# A nanobody against a Marinimicrobia short-chain dehydrogenase

A tyrosine with a lysine one helical turn away, the catalytic signature of this enzyme family, is the landmark of the site. The target is a short-chain dehydrogenase from a Marinimicrobia bacterium, and the binder is a 124-residue nanobody.

Target sequence: MGNLKMNNKVMIVTGSDGETAQGLINYFADKYDHIIGFSRQQKVVYQQESVETMQVDMLNNTQINSAIDNVIARYKQIDGWINCVGGFSMGDLIEDTEDWEKMHSINFYTCLNGCRSILPRFKNQNHGCIINFGSKAALDGFPTASSYLISKSAVHHLTKLIDIELNDSQVRCNAILPGIIDTQANRIAMPNEDYTQWETIEQIGYRIDTILKDNISGELITL

Starting nanobody: EVQLVESGGGLVRAGGSLRLSCAASLRIFRNLPAAFGWFRQDPGKEREFVAAIVLSTGYTSYPDSVKGRFTISKDNARNAVYLQMNNLKPEDTAVYYCAVLLVLPDGLSFEIYWGQGTQVTVSS

Structures are predicted and outcomes come from a computed score, with nothing measured in a lab. Numbering runs sequentially along each chain and follows no antibody scheme. Each step mutates the template, meaning the best nanobody so far, and is judged against it. The starting design has no reliably predicted position on the target.

## The CDR3 loop

Step 1, L101→I + S109→G, is inferior by the score. One mutation moves a side-chain branch closer to the backbone, and the other removes a hydroxyl and adds flexibility. Neither design is placed with confidence, so contacts cannot explain the difference, and the start remains the template.

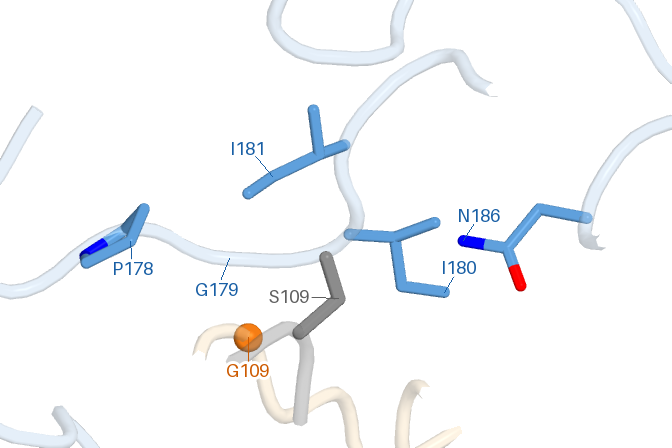
S109→G beside target G179, I180, I181 and N186, with the old side chain gray, the new one orange and target residues blue. Dashes in these pictures mark polar contacts in a single prediction; only those that persist from model to model count as bonds in the text.

Step 2, E111→W, also proves inferior and is dropped. Trading a negative charge for a large aromatic ring leaves the nanobody's position unresolved, with no dependable contacts to interpret.

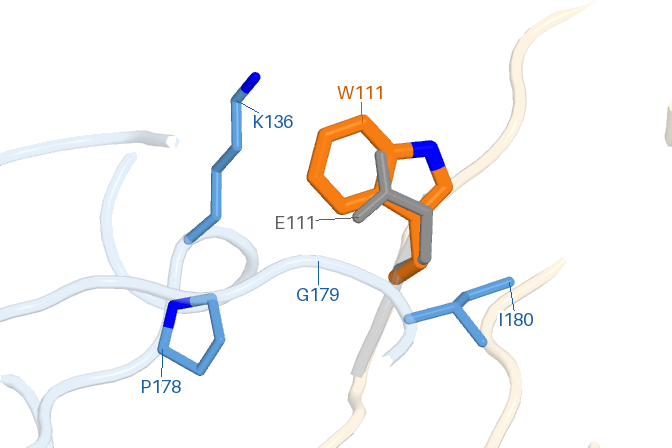
E111→W with target K136, P178, G179 and I180.

Step 3 combines L101→I + L108→T, and the score rates it inferior. Position 108 becomes smaller and more polar, but the placement is still uncertain. L101→I never appears alone, so its share of the decline is unknown. Neither mutation is kept.

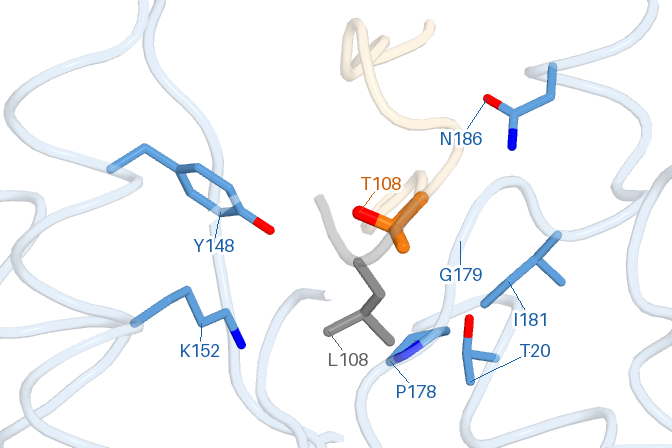
L108→T near target T20, Y148, K152 and I181.

Step 4, D106→S, is inferior to the template. A small hydroxyl replaces the carboxylate, and again there is no trustworthy interface to explain the result. The aspartate stays.

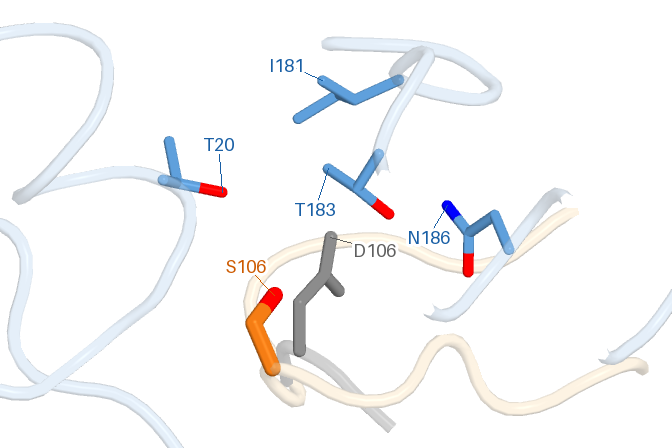
D106→S with target T20, I181, T183 and N186.

## The CDR2 side

Step 5, Y59→K, is superior by the score and becomes the template. Where the tyrosine design has no settled position, this one is placed on the target, with binder K59 forming a salt bridge to target E95. That glutamate shares an acidic loop with D92 and D96, so a long, positively charged side chain plausibly helps orient the nanobody.

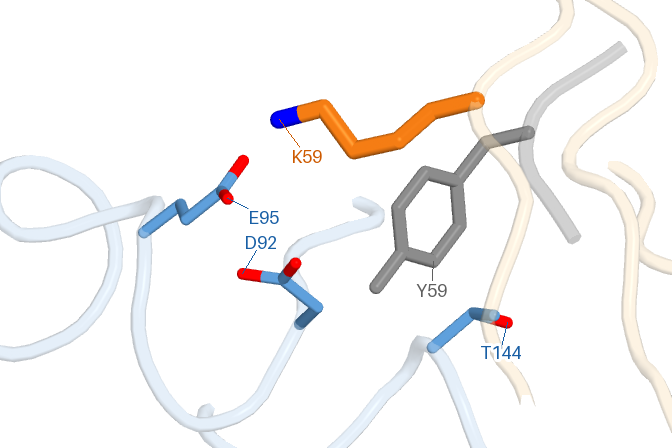
Y59→K with target D92, E95 and T144.

## CDR1 and the middle of CDR3

Step 6, L32→Y + D106→E, is far inferior. In the template, L32 of CDR1 rests against target A189, while binder D106 lies against target N186 and hydrogen-bonds to it, including through the backbone. The variant loses its reliable placement and is discarded. Glutamate keeps the charge but may be too long for those bonds; tyrosine may also crowd A189. The two effects cannot be separated.

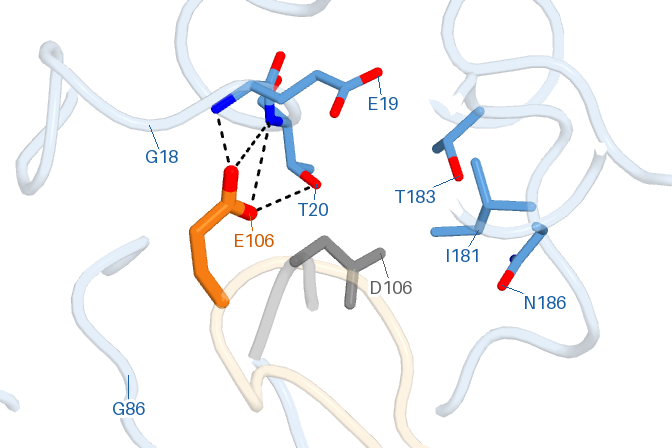
D106→E near target E19, T20, T183 and N186.

Step 7, L108→F + E111→Q, comes out superior, and both mutations carry forward. Binder L108 touches target T20 and F133. Phenylalanine keeps these and reaches C84, V85 and G86 as well, suggesting that its flat ring fills the pocket more completely. Binder Q111 sits against target I180 as the glutamate does, but without a charge beside that nonpolar side chain. Either mutation could account for the gain.

Elsewhere, binder L26 meets target M190, and binder F110 gains a backbone-to-backbone hydrogen bond with target G179. Binder L32, A35 and Y113 lose their respective contacts with target A189, M90 and I180.

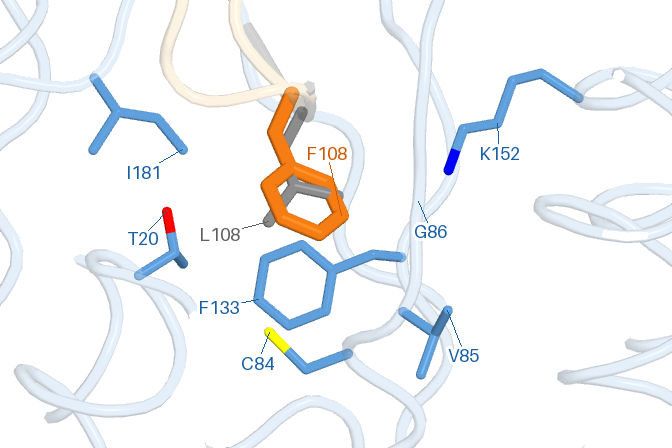
L108→F with target T20, C84, V85, G86 and F133.

Step 8, D106→N, is far inferior by the score and is set aside. The template's aspartate hydrogen-bonds to target N186, whereas the asparagine design cannot be placed confidently. The two side chains are nearly the same size, so the likely requirement is the negative charge or a pair of oxygens that accept hydrogen bonds. The result for serine in step 4 fits that reading.

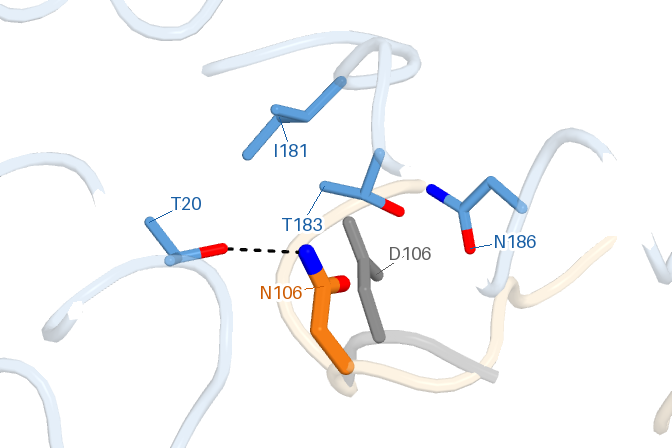
D106→N beside target T20, I181, T183 and N186.

Step 9, L104→P, scores as inferior. Leucine spans target I180, N186 and M190, while proline keeps only M190. The neighbours shift too: binder S109 exchanges its hydrogen bond to target N186 for one to the G179 backbone, and binder F110 loses its own bond to G179. Binder L102 comes against target I180 as Q111 leaves it. Proline's shorter reach and constrained backbone probably disturb the whole segment, and the template keeps leucine.

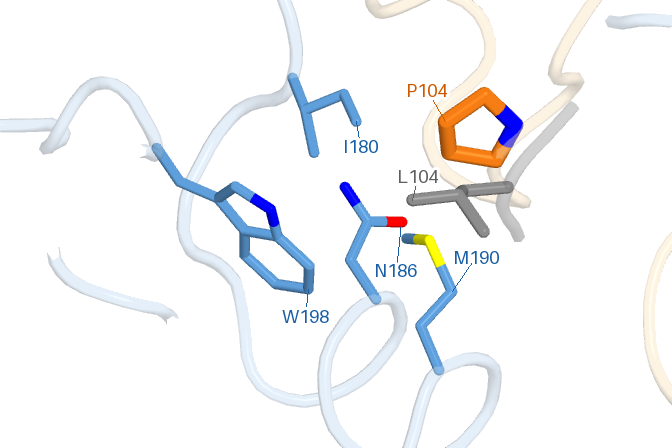
L104→P with target I180, N186, M190 and W198.

## The bases of CDR1 and CDR3

Step 10, G37→A + A99→S, is about level with the template. Binder G37 and A99 only graze target F142. Both replacements make fuller contact with it, and A37 also reaches target P143. Binder L32, A35 and K59 gain packing against target A189, M90 and E95 respectively, but framework residue F39 comes away from F142. The gains and the loss may offset each other, and neither mutation is adopted.

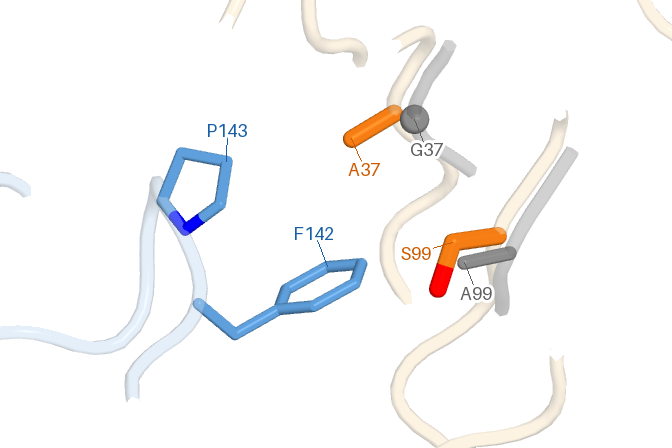
G37→A + A99→S beside target F142 and P143.

## CDR3 from position 106 to 110, and nearby CDR1

Step 11, S109→V, is far inferior. Serine lies against target I180 and hydrogen-bonds to N186 and the backbone of I181; with valine, no dependable complex emerges. Valine has no hydroxyl and adds branched bulk, which probably suits this polar spot poorly. Glycine in step 1 also lacks the hydroxyl, although it comes with a second mutation. S109 stays.

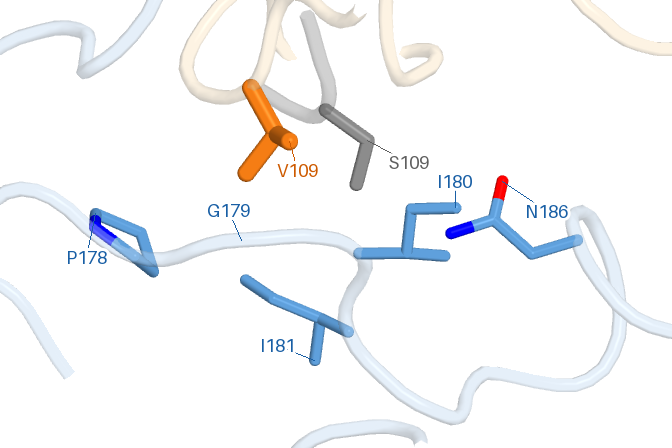
S109→V with target G179, I180, I181 and N186.

Step 12, D106→L + F108→W, gives a far inferior score and is not retained. The template's hydrogen bonds to target N186 and its ring contacts around target F133 give way to an uncertain placement. Leucine's side chain cannot hydrogen-bond, and tryptophan may be too large for the pocket. Since losing D106 is enough to cause a large drop in step 8, this says little about tryptophan itself.

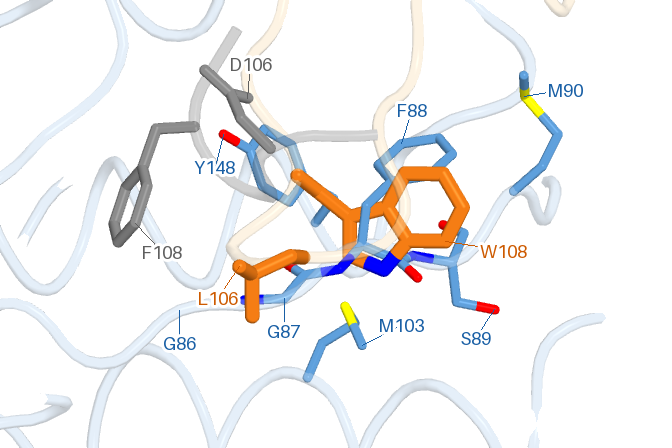
D106→L + F108→W, with the variant overlaid on the template's pose, near target G86, F88, M90 and Y148.

Step 13, P33→K + F108→I, is likewise far inferior. In the template, P33 of CDR1 leans on target F88, and binder F108 occupies the pocket around target C84 and F133. The variant has no reliable position. A charged lysine may fit badly against F88, or isoleucine may cover too little of the pocket. Neither is isolated, and both are dropped.

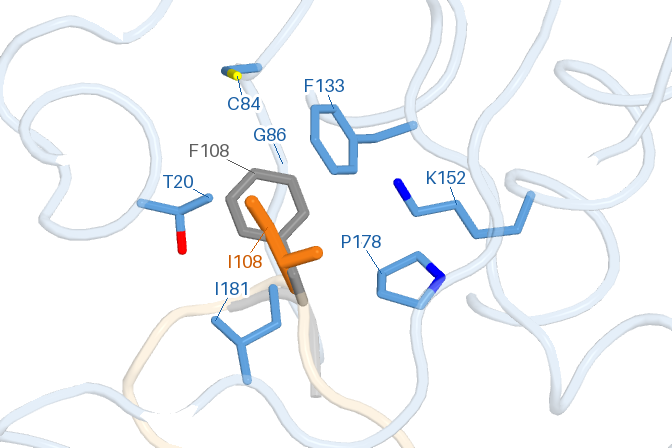
F108→I near target T20, C84, G86 and F133.

Step 14, F108→S, is far inferior by the score. In place of the ring's contacts with target T20, C84, V85, G86 and F133, there is no settled interface. As a single mutation, this supports a need for nonpolar bulk at 108, consistent with the threonine variant in step 3. The template is unchanged.

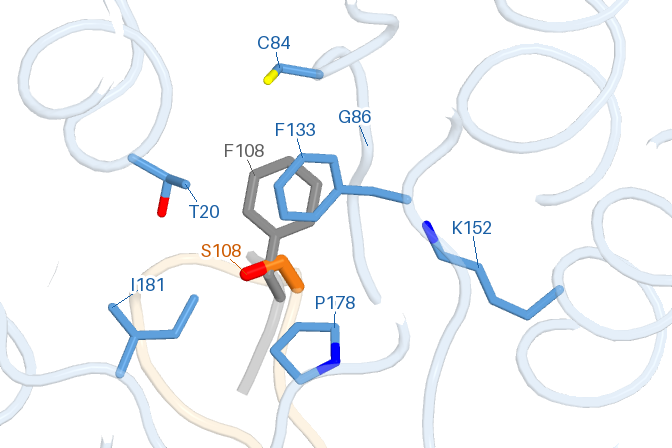
F108→S with target T20, C84, G86 and F133.

Step 15, F110→V, is far superior by the score and becomes the template. Phenylalanine contacts target F88, A137, L149 and the landmark tyrosine, Y148. Valine gives up L149 but keeps the others, along with the backbone hydrogen bond to target G179. Meanwhile, binder L102 meets target I180, binder D106 meets target T183, and framework W114 hydrogen-bonds to target D140. The smaller side chain may relieve crowding and let CDR3 seat better, and valine's preference for an extended backbone could help the pairing with G179.

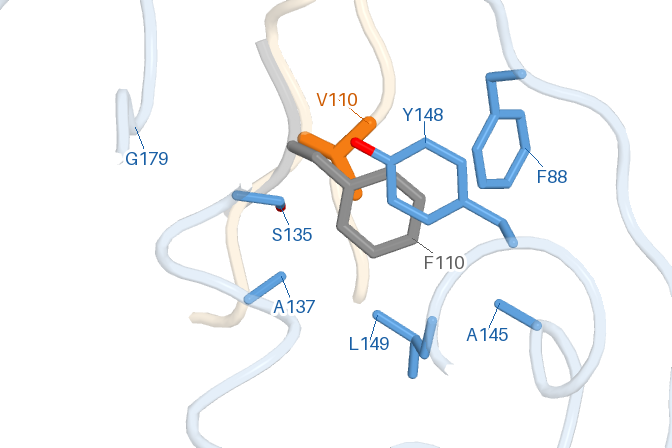
F110→V with target F88, A137, Y148, L149 and G179.

## The whole interface

The best design carries Y59→K + L108→F + F110→V + E111→Q. It is far superior to the start by the score, and its interface is predicted with confidence.

Final nanobody: EVQLVESGGGLVRAGGSLRLSCAASLRIFRNLPAAFGWFRQDPGKEREFVAAIVLSTGKTSYPDSVKGRFTISKDNARNAVYLQMNNLKPEDTAVYYCAVLLVLPDGFSVQIYWGQGTQVTVSS

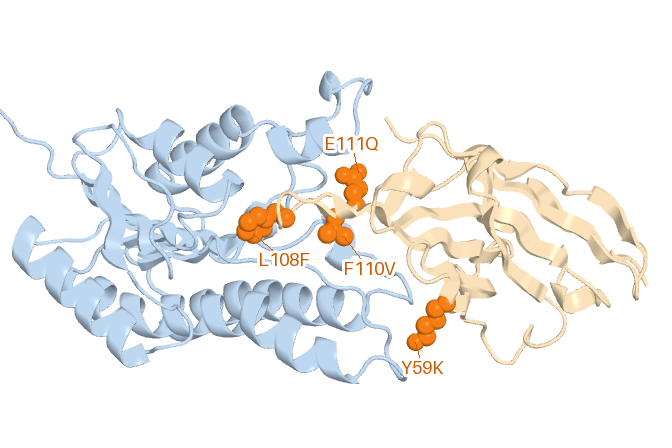
The final complex, with the target pale blue, the nanobody pale orange and the side chains that differ from the start as orange spheres.

The predictions favor an interface carried mainly by CDR3. Its polar anchors are aspartate at 106 and serine at 109, both hydrogen-bonded to target N186. Phenylalanine at 108 fills the pocket lined by target T20, C84, V85, G86 and F133, while a compact valine at 110 suits the space beside target F88, A137 and Y148. Leucine at 104 covers target I180, M190 and W198. Glutamine at 111 hydrogen-bonds to the target's I180 backbone, though its separate benefit is untested.

Outside CDR3, the predictions favor a positive charge at 59, where the final design's lysine forms salt bridges with target D92, E95 and D96. Slightly enlarging binder positions 37 and 99 together brings no clear gain.

They disfavor replacing D106, even with asparagine, removing the hydroxyl at 109, making 108 small and polar, or putting proline at 104. Bulk is best judged one position at a time: the favored design has an aromatic ring at 108 and a smaller aliphatic side chain at 110.